# A nanobody interface with a DUF1573 protein

The target was a DUF1573 domain-containing protein from Alistipes indistinctus: MKRLSLILLLLFAAWGGLRAQPALTLLQKGYDLGSIPEDGGTVSRVYTFRNSGNAPLVVVRAETSCTCTKADISKKPVMPGQEGTVTVTYNPRRQHGAFNKAISIYTNVPGARYVVTLRGEVTVR

The starting binder was a nanobody (VHH), numbered sequentially along its chain: QVQLVESGGGLVQPGGSLRLSCAASGFTLSDAIASWVRQAPGEGFEWVSSIWEDGSTADGDSAKGRFTTSRDDAKNTLYLQMSNLQPEDTGVYYCATVIILDPDRPLNSWGQGTQVTVSS

Predicted complex (target, then binder):
């Protein structure tokens, strides 16, 4: 009775510890654009990540802090060991001075939040 | 109690059709991003298709032009209509969902899978 219960508990613990889980490893955490002109048009940077887990990884949305920054995500799940991307586009129009934008990437990885950054300085004439 | 139960798999000849179902319980399927994923013997997982909360879909390369993913909200059921099946489509087909109740704590669910075998 007690030994069978211990075996069942160990089986549940091992099964729980072997459950497939996605994991995201960022390959680029930030970009520095340096000085960019206000009238030079939008600038895009690609942030690559790898699914370092053993279950499919889904990027469900990306959140930016202003309309000057747009994040594009793929709807495709990223299989274990494969890479995915988030493309961030910054519009310097009507901006000025130094900036440091954070982009929050939301996924199906339990208990994890991922942030990438885009920084630089907008120059005006 | 979140559950996903796949059904509709079986043995089919090349060129044939199958409709897979994934019945969801314990949550509203239209609140989730739902995906079909398959695994052939000895291989890793391959993404087949996804449907988002708003009903928009995206297909993997192997599914384009042959498979259609849909959702019936009244039955809380995800479907995969497969046509022109070939031997390389053989594998176990899973439905997987991501329920975003809290942007920081997404919920993952997986079914047990349903076997699709395409052979003469």
């Amino acid at each position: 009775m007690k030994r069978l219960s211990l075996i069942l508990l160990l089986l549940f613990a091992a099964w729980g510890g072997l459950r497939a889980q996605p994991a995201l490893t960022l390959l680029q955490k930030g970009y520095d654009l340096g000085s960019i002109p206000e009238d030079g048009g939008t600038v895009s940077r690609v942030y690559t990540f790898r699914n370092s887990g053993n279950a499919p990884l889904v990027v469900v949305r990306a959140e930016t802090s202003c309309t000057c920054t747009k994040a594009d995500i793929s709807k495709k799940p990223v299989m274990p060991g494969q890479e995915g991307t988030v493309t961030v586009t910054y519009n310097p129009r009507r901006q000025h001075g130094a900036f440091n934008k954070a982009i929050s990437i939301y996924t199906n990885v339990p208990g994890a939040r991922y942030v990438v950054t885009l920084r630089g300085e907008v120059t005006v004439r | 109690q979140v559950q996903l139960v796949e059904s509709g798999g079986g043995l089919v000849q090349p060129g044939g059709s199958l409709r897979l179902s994934c019945a969801a319980s314990g949550f509203t399927l239209s609140d989730a991003i739902a995906s079909w994923v398959r695994q052939a013997p000895g291989e890793g997982f391959e993404w087949v298709s996804s449907i988002w909360e708003d009903g928009s879909t995206a297909d993997g390369d192997s599914a384009k032009g042959r498979f259609t993913t849909s959702r019936d909200d009244a039955k809380n059921t995800l479907y995969l209509q497969m046509s022109n099946l070939q031997p390389e489509d053989t594998g176990v087909y899973y439905c997987a969902t991501v329920i975003i109740l809290d942007p920081d704590r997404p919920l993952n669910s997986w079914g047990q899978g349903t076997q699709v075998t395409v052979s003469s």

All structures and binding effects here are computed estimates that only experiments could confirm.

## CDR3 and its CDR1 neighbor

The first mutant combined D104G and N108S in CDR3 of the starting design, which served as the current lead. Binder Asp104 had only grazed target Gly111 and Arg113, while binder Asn108 had packed against the target's own Asn108 and hydrogen-bonded to it, including its backbone. The pair was predicted to make the binder less potent. No reliable pose emerged, but serine may have been too short to replace the amide, and glycine may have loosened the loop.

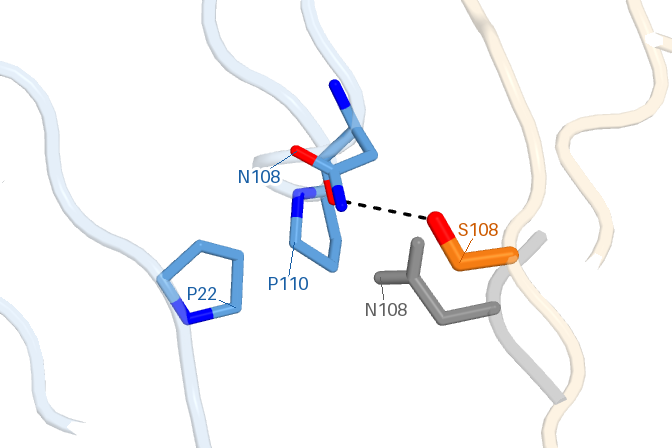
N108S near target Pro22, Asn108 and Pro110, with the old side chain gray, the new one orange and target residues blue. In every panel, a dashed line is a polar contact in that particular model; the text goes by what most predictions agree on, which may be fewer bonds.

Next came I33L and D104F. Binder Ile33, in CDR1, had rested on target Val60, and Asp104 had skimmed Gly111 and Arg113. Predicted binding was preserved, and the current lead stayed. Leu33 moved to target Val58, while Phe104 packed against Gly111 and Arg113 and made a backbone-to-backbone hydrogen bond with Gly111. Binder Ser56 lost its hydrogen bond to target Lys75, so gains and losses may have cancelled.

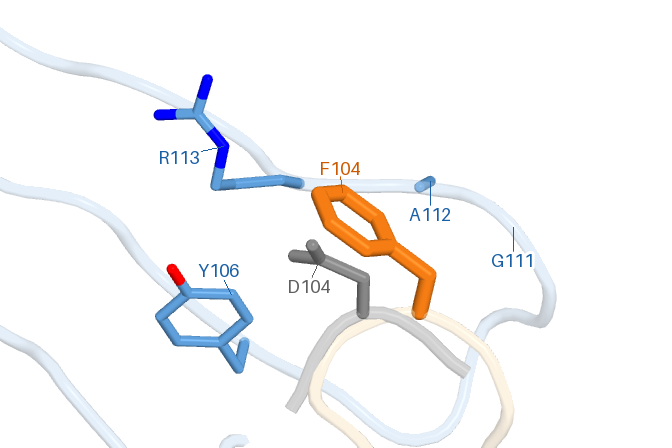
D104F beside target Tyr106, Gly111, Ala112 and Arg113.

D104N and N108K altered the binder's lightly engaged aspartate and its hydrogen-bonding partner for target Asn108. This mutant was flagged as probably binding far more loosely than the current lead. It could not be placed with confidence. Lysine is long, charged and unable to accept hydrogen bonds, so it was plausibly a poor substitute for the amide.

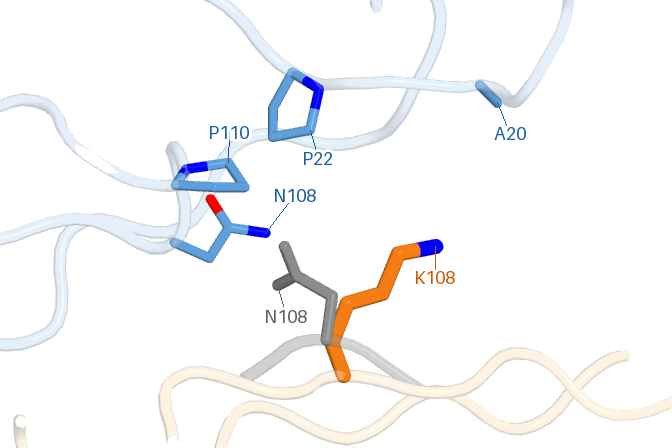
N108K laid onto the earlier design's pose, near target Ala20, Pro22, Asn108 and Pro110.

V98N and N108S changed two binder residues that had both packed against target Asn108. In silico, the pair lowered affinity sharply, and no dependable pose was found. N108S had fared less badly alongside D104G, suggesting that a polar amide in place of Val98 was the more costly companion.

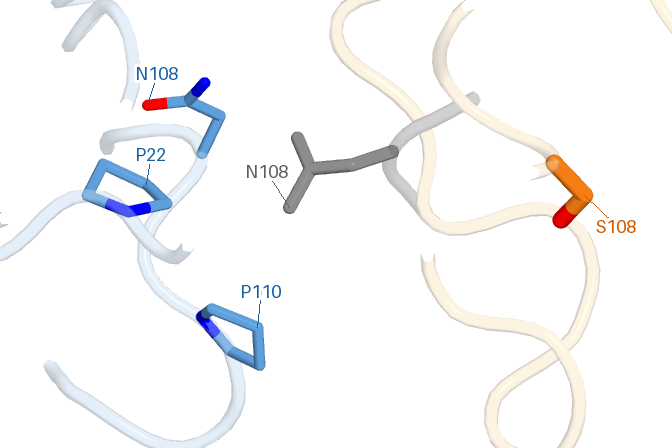
N108S laid onto the earlier design's pose, near target Pro22, Asn108 and Pro110.

V98D and P103V replaced binder Val98, which lay against target Asn108, and binder Pro103, which lay against target Tyr106. The computed verdict was much worse binding, with the binder's placement unresolved. Burying a carboxylate near target Val58 and Val60 would be expensive, and losing proline could have relaxed the loop.

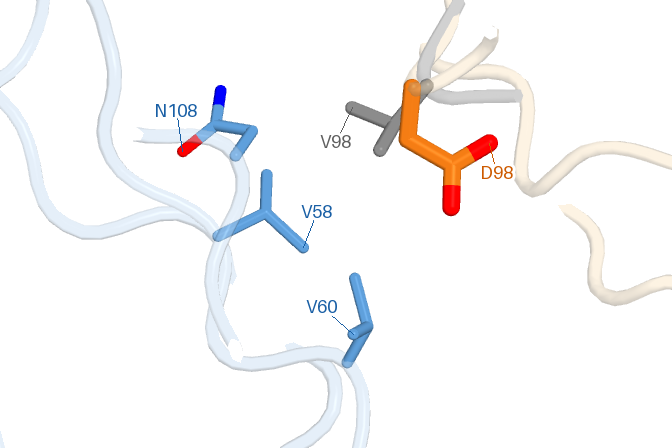
V98D laid onto the earlier design's pose, near target Val58, Val60 and Asn108.

P103W and N108L put larger hydrophobic groups at the binder's contacts with target Tyr106 and Asn108, respectively. The prediction called binding greatly weakened relative to the current lead. No trustworthy pose showed why, though leucine resembles asparagine in shape while offering none of its side-chain hydrogen bonds.

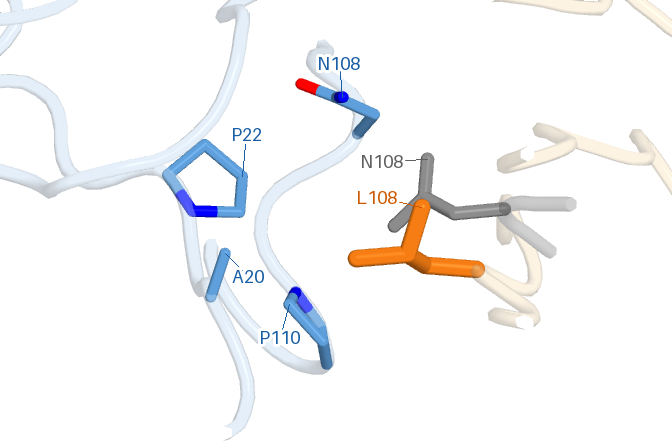
N108L near target Ala20, Pro22, Asn108 and Pro110.

D104M and N108V again replaced the binder residue bordering target Gly111 and Arg113 and the one bonded to target Asn108. They were predicted to render the binder far less potent, and its position was uncertain. Valine, like leucine, could not have supplied the amide's bonds, although methionine may also have contributed.

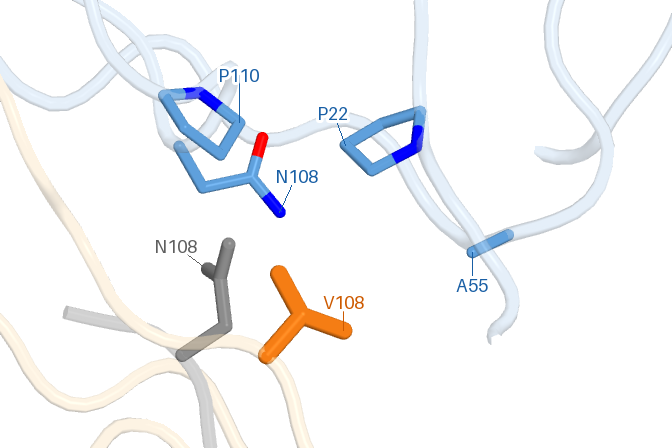
N108V near target Pro22, Ala55, Asn108 and Pro110.

## The Pro77 and Val60 surfaces

S50R was paired with D104G. Binder Ser50, in CDR2, had only brushed target Pro77, and Asp104 had been similarly marginal at Gly111 and Arg113. Modelled binding was severely impaired, with no credible pose. Arginine may have been too bulky here, and its charge may have been unwelcome near target Lys75 and Lys76.

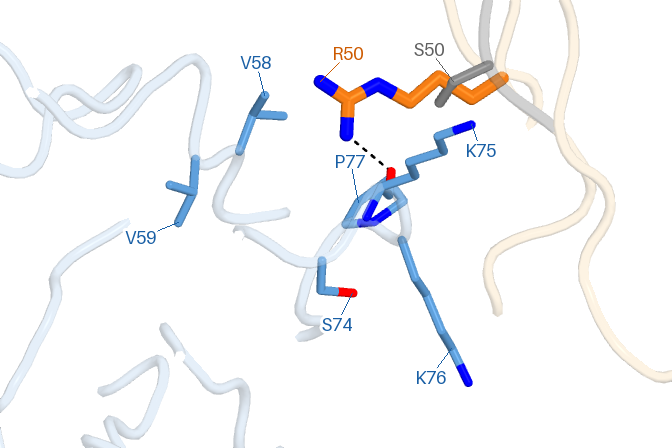
S50R near target Val58, Val59, Ser74, Lys75, Lys76 and Pro77.

I100W and N108R enlarged binder Ile100, which had packed on target Val60, and binder Asn108, which had bonded to target Asn108. The mutant was flagged as probably a much looser binder than the current lead, still the starting design. No convincing pose was obtained. Either large side chain could have crowded a site that a smaller one already filled.

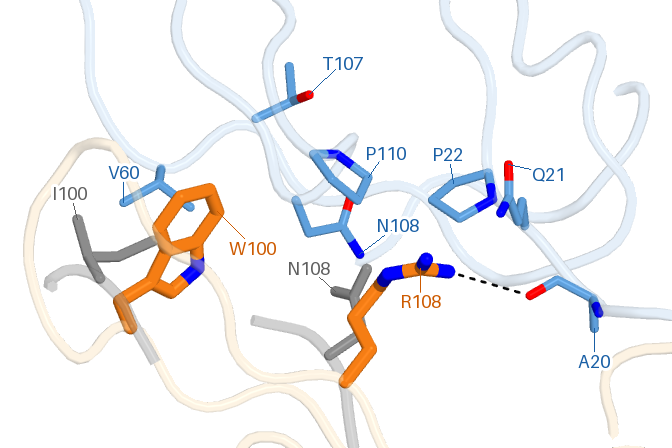
N108R and I100W near target Pro22, Val60, Thr107, Asn108 and Pro110.

## CDR3 near Tyr106 and Arg61, with CDR1 and CDR2

D104W and P106T changed binder Asp104, at the fringe of target Gly111 and Arg113, and binder Pro106, which had packed against target Asn108 and Val109. In silico, affinity rose, and this mutant became the current lead. Trp104 packed on target Tyr106, while Thr106 kept the contact with Asn108 and hydrogen-bonded to the backbone of target Thr107.

Elsewhere, binder Trp52 and Val98 gained packing on target Val58, and Pro103 gained a backbone hydrogen bond to target Arg61. The loop appeared to have settled better, perhaps because threonine allows hydrogen bonds and backbone shapes that proline cannot. The two mutations' contributions could not be separated.

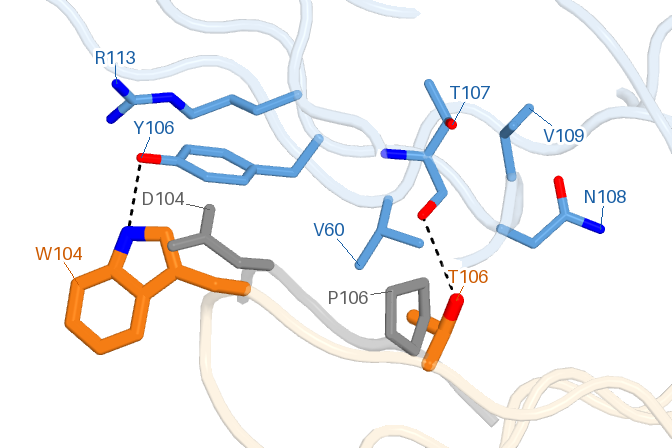
P106T and D104W near target Val60, Tyr106, Thr107, Asn108, Val109 and Arg113.

S50V and W104I were made on this new lead, where binder Ser50 grazed target Pro77 and Trp104 lay against target Tyr106. The computed verdict was far worse binding. Val50 packed on Pro77, but Ile104 scarcely reached Tyr106 or Gly111, and the pose shifted. Binder Ile33 lost target Val60, and Trp52 lost both Val58 and Val60. One added contact seemingly could not pay for disturbing this hydrophobic patch.

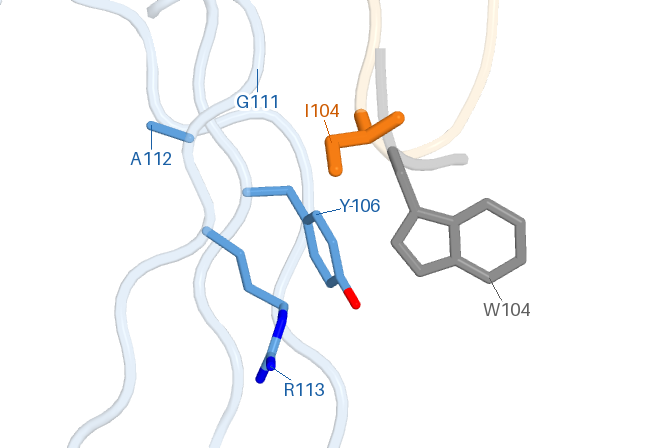
W104I beside target Tyr106, Gly111, Ala112 and Arg113.

P103E and S109Y replaced binder Pro103, whose backbone bonded to target Arg61, and binder Ser109, which had no consistent target contact. Predicted binding was greatly weakened relative to the current lead, and no reliable pose remained. Glutamate might have been expected to suit Arg61, but proline's restraint on the backbone may have mattered more. An effect of the added tyrosine could not be excluded.

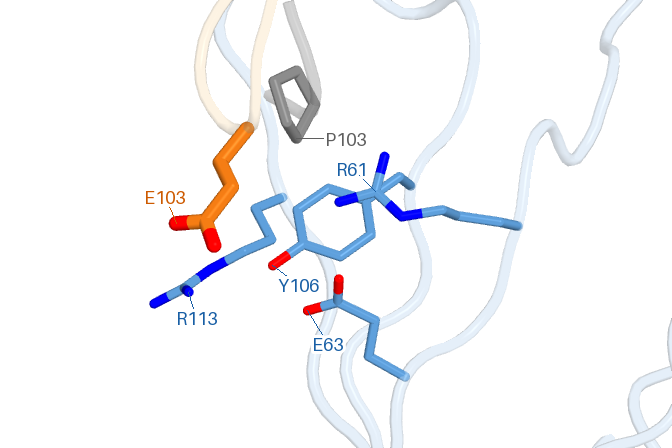
P103E laid onto the earlier design's pose, near target Arg61, Glu63, Tyr106 and Arg113.

S35L and W104D changed binder Ser35, a CDR1 residue just reaching target Pro77, and Trp104, the partner of target Tyr106. They were predicted to make the binder more potent, and both were carried into the current lead. Leu35 packed against target Val58 and Pro77, probably filling nonpolar space that serine had left open.

The restored Asp104 now formed a salt bridge with target Arg61, which it had not done at the start. The same residue had found a different role, perhaps because the loop sat differently with Thr106. Tryptophan at 104 was thus dispensable in this setting.

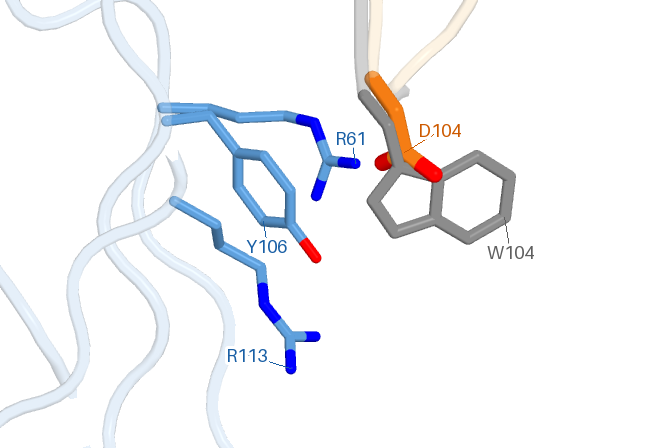
W104D beside target Arg61, Tyr106 and Arg113.

## The contacts at Lys75 and Arg61

S56T and L107Q replaced binder Ser56, in CDR2, which had hydrogen-bonded to target Lys75, and binder Leu107, which had no lasting target contact. Modelled binding improved, and the mutant became the current lead. Thr56 packed against Lys75, Gln107 made no steady contact, and binder Asp54 lost a salt bridge to Lys75. Threonine's methyl group may have suited the lysine's aliphatic stem, but the contacts did not clearly explain the gain.

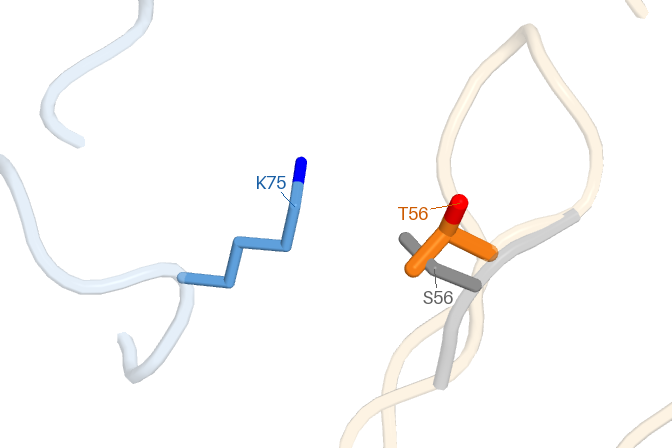
S56T beside target Lys75.

S50T and P103G changed binder Ser50, at the edge of target Pro77, and Pro103, with its backbone bond to target Arg61. The pair was flagged as probably binding far more loosely than the current lead. Thr50 still only brushed Pro77, Gly103 had no steady contact, and binder Trp52 lost its packing on target Val58. Glycine's flexibility plausibly unsettled CDR3, though threonine's extra bulk may have shared the cost.

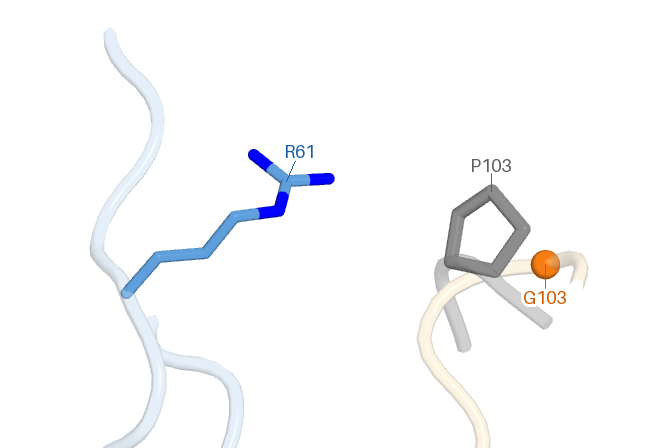
P103G beside target Arg61.

## What this target wants from a binder

The best design carried S35L, S56T, P106T and L107Q. It was predicted to bind far better than the starting nanobody, with a confidently modelled interface.

Its sequence was: QVQLVESGGGLVQPGGSLRLSCAASGFTLSDAIALWVRQAPGEGFEWVSSIWEDGTTADGDSAKGRFTTSRDDAKNTLYLQMSNLQPEDTGVYYCATVIILDPDRTQNSWGQGTQVTVSS

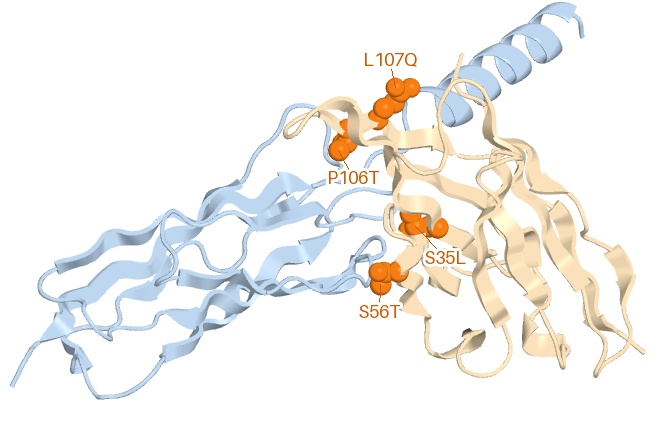
The final complex, with the target pale blue, the binder pale orange and side chains that differ from the start as orange spheres.

The predictions favored nonpolar coverage of target Val58, Val60 and Pro77, supplied by binder Ile33, Leu35, Trp52, Val98 and Ile100. Binder framework residues extended this surface, with Trp47 on target Lys76, Pro77 and Met79, and Trp110 on target Pro56. Binder Thr56 joined Trp52 against target Lys75.

They also favored specific polar contacts from CDR3: an asparagine at binder position 108 bonded to target Asn108, with Thr106 packed alongside, and Pro103 and Asp104 engaging target Arg61 through the backbone and a salt bridge. Position 104 was comparatively adaptable, also accommodating aromatic rings.

The predictions disfavored every mutant that replaced binder Asn108 or Pro103, made Val98 polar, enlarged Ser50 or put tryptophan at 100. Since mutations always came in pairs, these cautions rested on shared patterns rather than isolated effects.